# Nanobody variants against an archaeal ArsR family regulator

The site on this archaeal ArsR family transcriptional regulator is mostly helical, and it mixes nonpolar side chains with a tyrosine, an arginine and small polar groups. A nanobody has to cover the nonpolar surface while offering partners to the polar groups it takes out of water. All structures and effects on binding here come from a computer model's predictions, and none is measured.

Target sequence: MHALETSKLLTEEYSAKILLALMGRPKSALELSDKLDIPIAACYRKINLLESAGLICCEERKLTRAGKRVNMYKARVKSASIAMERNGIRARIEMIDGTFIDSDYCIDMDIFAES

Starting nanobody: QWQLVESGGGLVQAGGSLRLSCTASGRTDSNYYIGWYRQTAGNEREWVAFIFSNGNIFYADSVKGRFTISRDNAKNTVYLQMNSLKPEDTAVYYCAREDYFPPFLSSYIYWGQGTPVTVSS

The two are predicted to dock like this:
């Protein structure tokens, strides 16, 4: 995952709110929409994006009082950091299983070298 | 570049049915969703339904139980079967697609030109 895309995902308002909320107990898209004041269609889109990136998963399907099963999502992320360093940007994601996803965006400083 | 072509709109009496089609041309090798939105004059586009590449399907409450979204991957076509139509379903219906390109996670929503649906009482 490219560090610039990772940092955009982690800091985009709806995605960040959803991911942070899912670091606690599992939640449905409807609960996320209601509690975070995010339109439900946007919640579905951001959940799909986060799930396709491997940062959340559908952990279980819960039976509602209406007898319908709803997807319950949970974050797979324990922590994340974004750092601006001398040679670029580094993003690091610690997963709940103890693995890490590291990415960077490096700037070729040769573009500033005298020829 | 994606091109989305909607078809199937028209005039129908209340209680009737229509089937909308959205045919995509272009790349189909990524995580994506295809969805339907609708818009009446002077209002924002209202979400109707999504079908995601993983098979997940979601509906707006206003159409749940009456509309069905489905996909024919061989034809790159998504369908919206609209049953028990009401005058309040009158709108221009738009197909939309958003692709996700791991590892970059960048996306862009592509819109069709719209297909008008009129439900007379």
């Amino acid at each position: 995952m490219h560090a610039l895309e990772t940092s955009k995902l982690l800091t985009e308002e709806y995605s960040a709110k959803i991911l942070l909320a899912l670091m606690g107990r599992p939640k449905s898209a409807l609960e996320l929409s209601d509690k975070l004041d995010i339109p439900i269609a946007a919640c579905y889109r951001k959940i799909n994006l986060l799930e396709s990136a491997g940062l959340i998963c559908c952990e279980e399907r819960k039976l509602t009082r209406a007898g319908k099963r709803v997807n319950m999502y949970k974050a797979r992320v324990k922590s994340a950091s974004i750092a601006m360093e001398r040679n670029g940007i580094r993003a690091r994601i610690e997963m709940i299983d103890g693995t890490f996803i590291d990415s960077d965006y490096c700037i070729d400083m040769d573009i500033f070298a005298e020829s | 570049q994606w091109q989305l072509v909607e078809s199937g709109g028209g005039l129908v009496q209340a209680g009737g049915s229509l089937r909308l089609s959205c045919t995509a041309s272009g790349r189909t090798d990524s995580n994506y969703y295809i969805g339907w939105y609708r818009q009446t004059a002077g209002n924002e586009r209202e979400w109707v339904a999504f079908i995601f590449s993983n098979g997940n399907i979601f509906y707006a409450d206003s159409v749940k139980g009456r509309f069905t979204i489905s996909r024919d991957n061989a034809k790159n076509t998504v369908y919206l079967q609209m049953n028990s139509l009401k005058p309040e379903d009158t709108a221009v219906y738009y197909c939309a697609r958003e692709d996700y390109f791991p590892p970059f996670l960048s996306s862009y929503i592509y819109w069709g030109q719209g297909t008008p649906v009129t439900v007379s009482s």

Numbering is sequential along each chain and follows no antibody scheme. Target residues are always labelled as such, and all others belong to the nanobody, whose binding loops are CDR1, CDR2 and CDR3. Each candidate is compared with the parent sequence, the best design up to that point, and its edit is carried forward only where stated.

## CDR3 and the target helices

The first candidate carries P103→S in CDR3, where the proline only grazes target M1 and H2. Predicted affinity is much higher, and the edit enters the parent sequence. S103 makes a backbone hydrogen bond to target H2, and L105 gains contact with target T6. Proline restricts the backbone and has no amide hydrogen, so replacing it probably lets the loop settle against the start of the target chain.

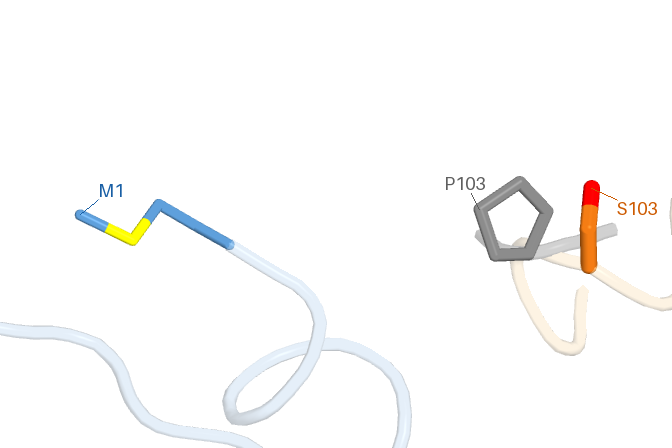
P103→S beside target M1, with the old side chain in gray, the new one in orange and the target in blue. In every panel, a dashed line is a polar contact in that particular model; the text counts only contacts that most of the models share.

The neighboring proline rests against target S52 and A53. With P102→S, predicted binding is far weaker. The nanobody can no longer be placed reliably on the target. Serine may give up both the ring's compact nonpolar contact and a useful restraint on the loop.

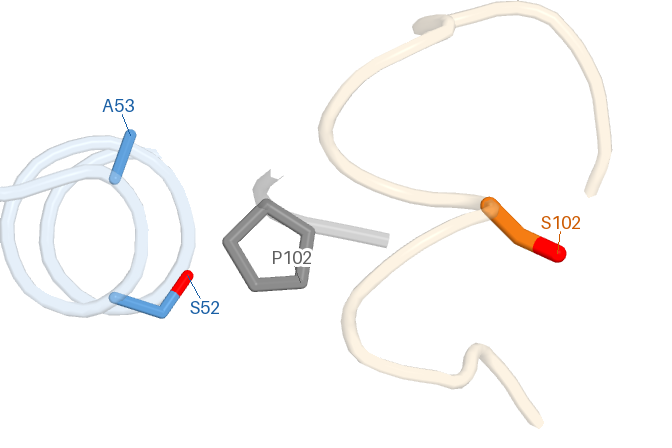
P102→S laid onto the parent's pose, with target S52 and A53.

P102→Y puts a large aromatic group in place of the same contact with target S52 and A53. This candidate also has much lower predicted affinity. The tyrosine lies against target E5 instead, and the nanobody shifts. Hydrogen bonds form elsewhere, but those from N31 to target N48 and from Y100 to the backbone of target R45 are lost. Extra surface seems unable to replace the proline's shape.

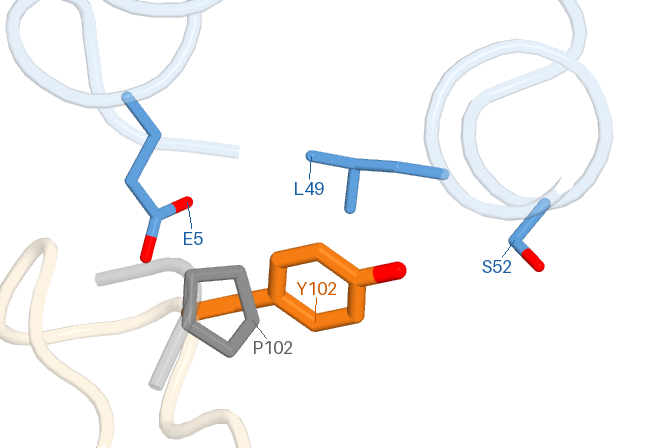
P102→Y with target E5, L49 and S52, the parent laid onto the new pose.

Further along CDR3, I109→K places a positive charge where isoleucine lightly brushes target R45. Predicted binding is weaker. The lysine finds no lasting partner, the pose moves, and E98 loses its salt bridge to target R45. A plausible reason is that lysine repels the arginine or competes with it for the glutamate.

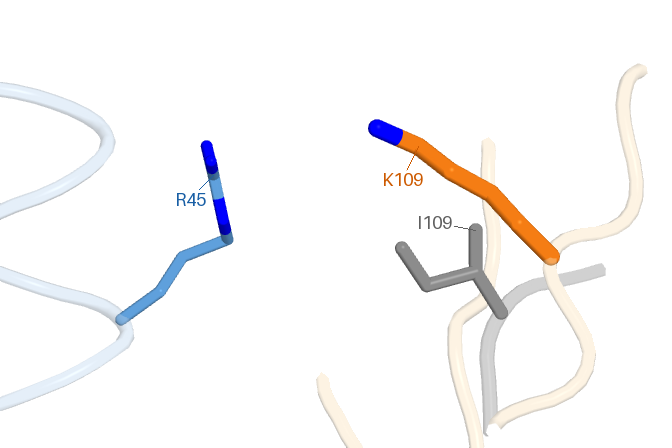
I109→K near target R45.

## Aromatic and aliphatic contacts in CDR2 and CDR3

In CDR2, F58 lies against the ring of target Y44, and F58→N exchanges it for a small amide. Predicted affinity is far lower, and no dependable pose emerges. The likely cause is the loss of ring-to-ring packing, which buries a broad nonpolar surface.

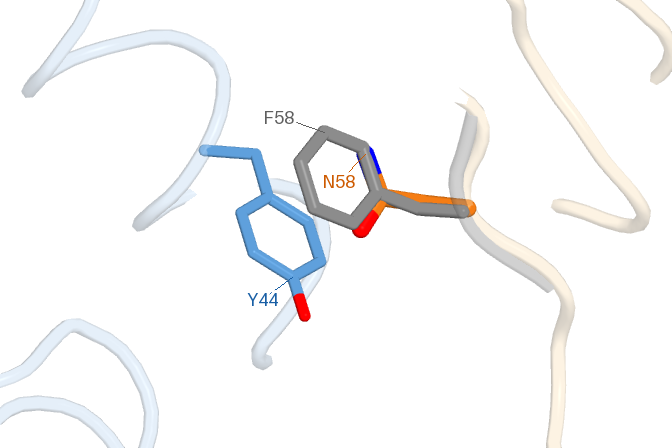
F58→N laid onto the parent's pose, with target Y44.

L105→Q gives a polar end to the CDR3 side chain that nestles against target T6 and L9. The result is much weaker predicted binding. Glutamine only skims target K8, and in the shifted pose both N31 and Y100 lose their contacts with target N48. This patch probably suits leucine because an amide is costly to bury without hydrogen-bond partners.

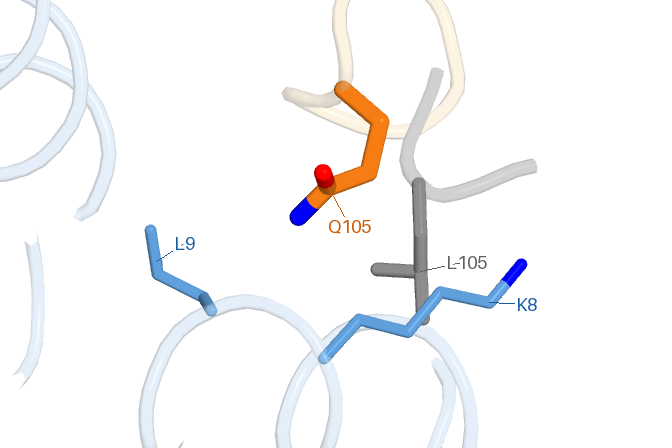
L105→Q with target K8 and L9, the parent laid onto the new pose.

P102→F replaces the proline on target S52 and A53 with a wholly nonpolar aromatic side chain. Predicted affinity is much lower, and the nanobody's placement is uncertain. Taken with serine and tyrosine, this suggests that the position depends on proline's compactness or rigidity, which hydrophobicity alone cannot supply.

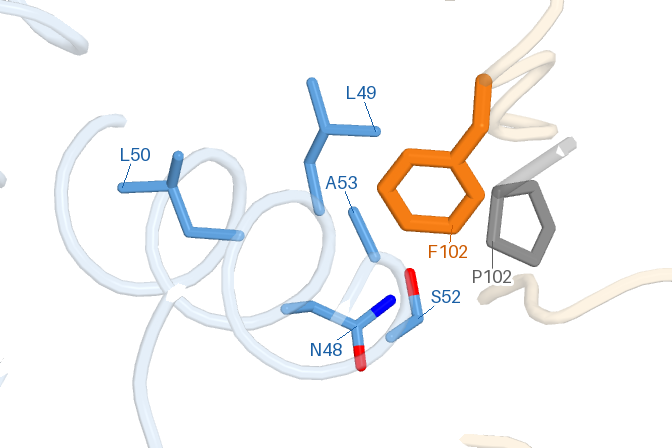
P102→F laid onto the parent's pose, with target N48, L49, L50, S52 and A53.

F58→I keeps a hydrophobic side chain where phenylalanine meets target Y44, but makes it branched and aliphatic. Predicted binding is far weaker, with no trustworthy pose. Isoleucine presumably cannot reproduce the flat face or reach of the ring.

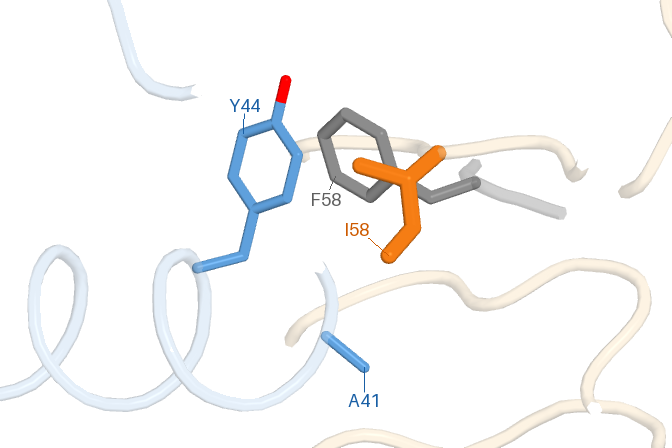
F58→I with target A41 and Y44.

A shorter branched residue takes over the same contact with target Y44 in F58→V. Predicted affinity is again much lower. The pose is unresolved, as might be expected if this contact needs an aromatic ring.

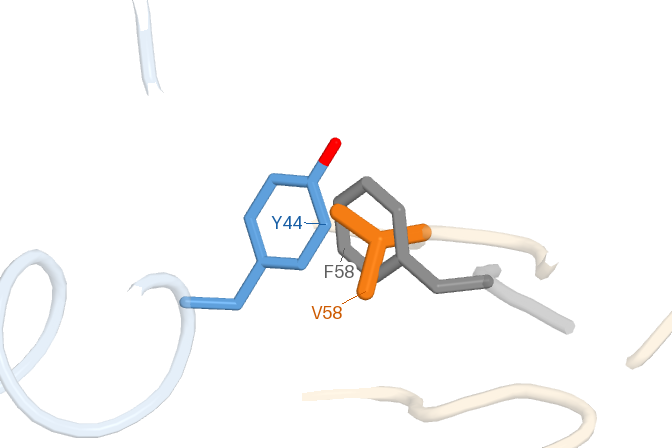
F58→V beside target Y44.

Y100 in CDR3 hydrogen-bonds to the backbone of target R45 and leans on target N48 and L49. Enlarging it with Y100→W makes predicted binding much weaker. Of those contacts, tryptophan keeps only target L49, and as the nanobody shifts, P102 leaves target S52. Tyrosine's hydroxyl and narrower ring probably fit here in a way that the indole cannot.

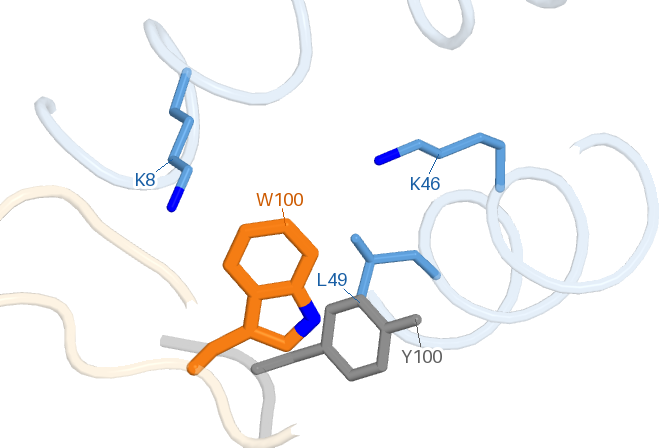
Y100→W with target K8, K46 and L49, the parent laid onto the new pose.

## CDR1 and the adjoining CDR2 surface

D29→S removes a negative charge from a CDR1 position that has no persistent contact with the target. Predicted affinity is higher, so S29 joins S103 in the parent sequence. The serine has no steady target partner either, but nearby N31 gains a hydrogen bond to target S52. The benefit appears indirect, perhaps through a small change in how CDR1 sits.

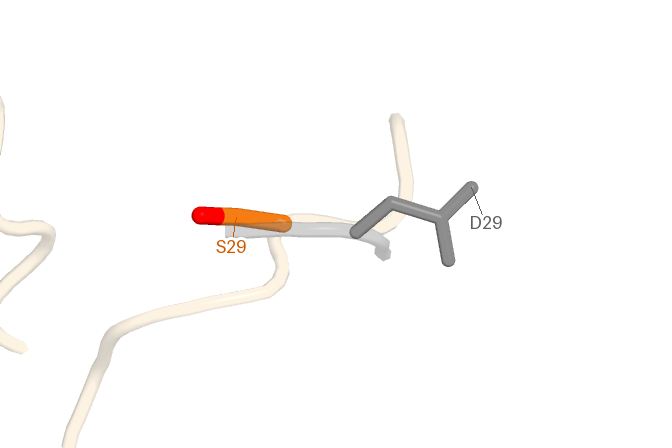
D29→S, with no target residue close enough to be drawn.

F50 in CDR2 spans target A41, Y44 and R45, and F50→W widens its ring system. This candidate's predicted binding is far weaker. The nanobody adopts a different pose, in which tryptophan touches target A41 and R45 but misses target Y44. The original arrangement probably has too little room for it.

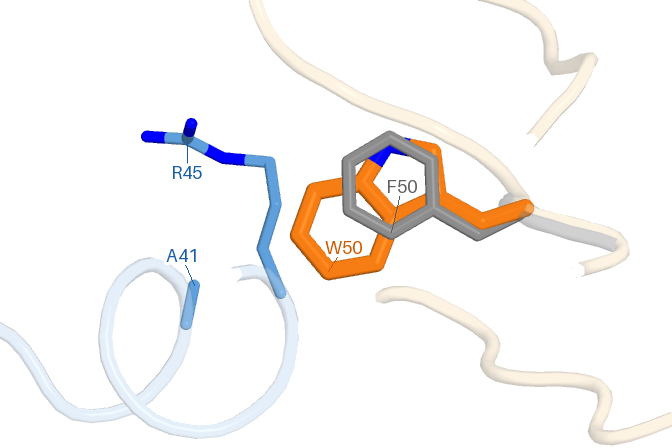
F50→W with target A41 and R45, the parent laid onto the new pose.

N31→T shortens the CDR1 side chain that hydrogen-bonds to target N48 and S52. Predicted affinity is lower. Threonine makes only glancing contact with those residues and keeps neither bond. Its hydroxyl likely lacks the reach and geometry of the asparagine amide, which offers separate donor and acceptor groups.

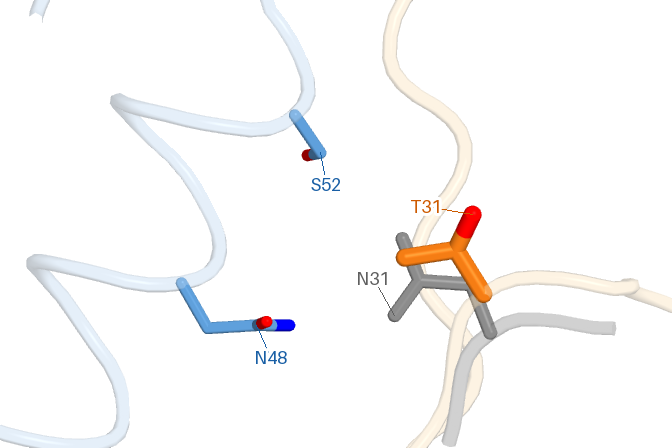
N31→T with target N48 and S52.

## Contacts across the three loops

With L105→S, a small polar residue replaces the CDR3 leucine on target T6 and L9. Predicted binding is much weaker. Serine just reaches target K8, and the altered pose lacks both the E98 salt bridge and the Y100 hydrogen bond to target R45. As with glutamine, losing the nonpolar contact seems to unsettle other parts of the interface.

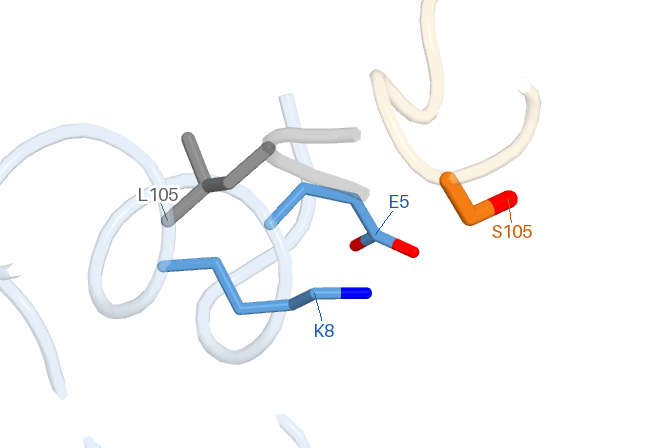
L105→S with target E5 and K8, the parent laid onto the new pose.

F58→N is now made in the parent sequence that carries S29, where F58 still sits on target Y44. Predicted affinity is far lower here too, and no reliable pose is found. The added CDR1 hydrogen bond apparently cannot make up for the missing ring.

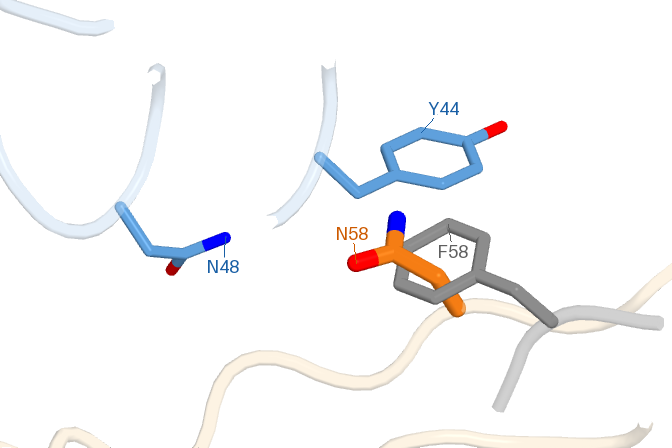
F58→N with target Y44 and N48.

F104→W enlarges a CDR3 ring that rests on target H2. It gives much weaker predicted binding. Tryptophan makes only faint contact with target E5 and K8, and in the shifted pose P102 comes away from target S52 and A53. The added bulk may displace the loop along with its neighboring contacts.

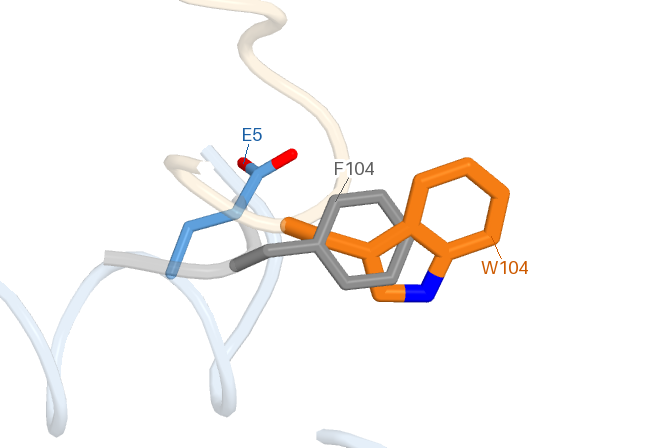
F104→W with target E5, the parent laid onto the new pose.

In CDR1, N31→W substitutes an indole for the amide bonded to target N48 and S52. Predicted affinity is much lower. Tryptophan keeps a hydrogen bond to target N48 and adds contact with target L49, but the nanobody moves and Y100 loses its hold on target R45 and N48. The large ring may crowd the surface that Y100 uses, at a cost that new CDR2 hydrogen bonds from N54 and N56 do not repay.

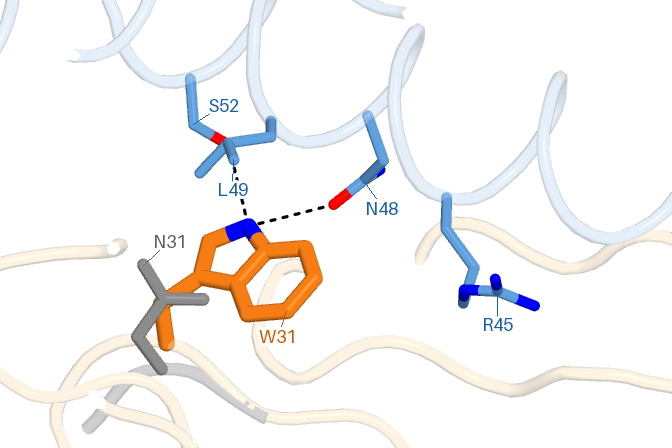
N31→W with target R45, N48, L49 and S52, the parent laid onto the new pose.

F58→V is repeated with S29 present, again removing the ring that meets target Y44. Predicted binding is far weaker, and the pose cannot be assigned with confidence. Like the other edits at this position, it points to a need for aromatic packing.

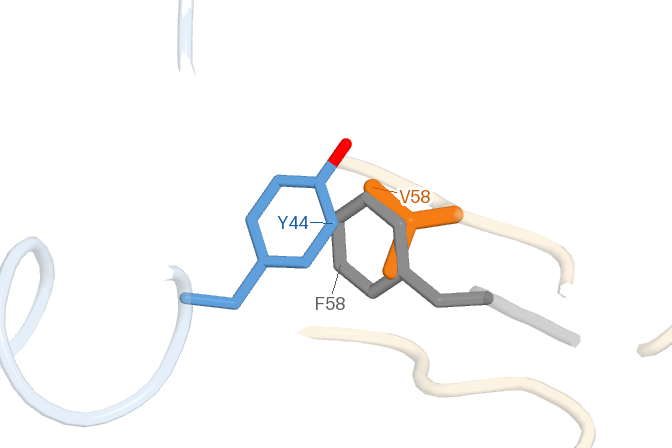
F58→V next to target Y44.

Y33 in CDR1 lies against target R45, and Y33→V trades its ring for a small branched side chain. Predicted binding is stronger, and the edit is carried forward. Valine has no consistent contact with the target, so the contacts do not explain the gain. Relief of crowding around target R45 is one possibility.

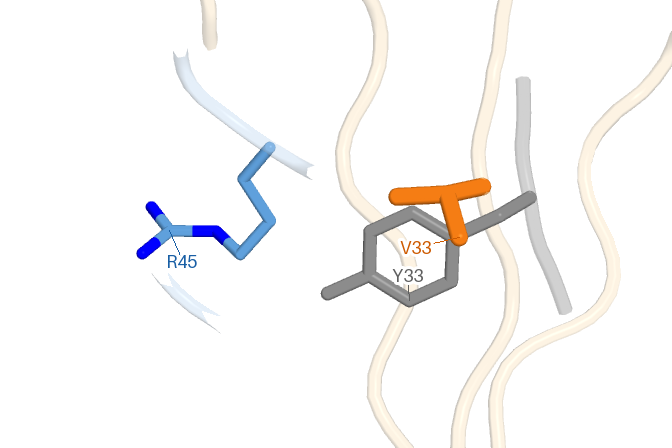
Y33→V near target R45.

## The whole interface

The best design of the series is D29→S/Y33→V/P103→S. Its predicted affinity is much higher than that of the starting nanobody, and its interface is modelled with confidence.

Final sequence: QWQLVESGGGLVQAGGSLRLSCTASGRTSSNYVIGWYRQTAGNEREWVAFIFSNGNIFYADSVKGRFTISRDNAKNTVYLQMNSLKPEDTAVYYCAREDYFPSFLSSYIYWGQGTPVTVSS

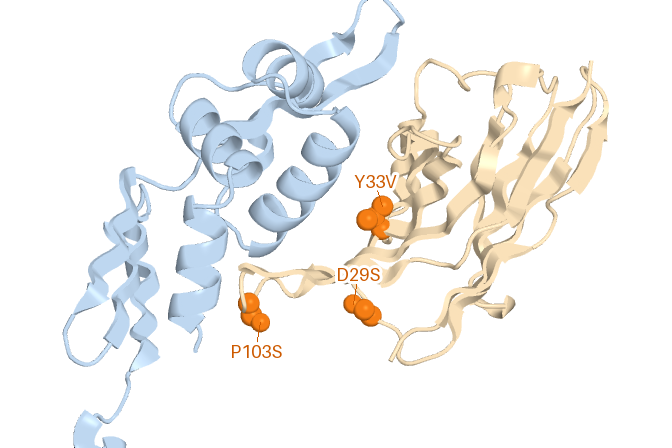
The final complex, with the target in pale blue, the nanobody in pale orange and the side chains that differ from the start as orange spheres.

The predictions favor an aromatic cluster around target Y44, formed by framework W47 together with F50, F52 and F58. Phenylalanine is preferred to asparagine, isoleucine or valine at 58, and to tryptophan at 50. W47 and F52 are not varied, so their roles rest on modelled contacts alone.

Beside this cluster, the favored polar groups are those with matching reach and charge. N31 bonds to target N48 and S52, Y100 bonds to the backbone of target R45, and E98 pairs with that arginine's side chain. In the rest of CDR3, the predictions favor proline at 102, serine over proline at 103, phenylalanine at 104 and a nonpolar leucine at 105 against target T6 and L9. In CDR1, they prefer the smaller S29 and V33, although neither holds the target directly.

The changes to avoid, on the same predicted evidence, are polar replacements for L105, a lysine at 109 near target R45, loss of the ring at 58 or the proline at 102, and enlargement to tryptophan at 31, 50, 100 or 104.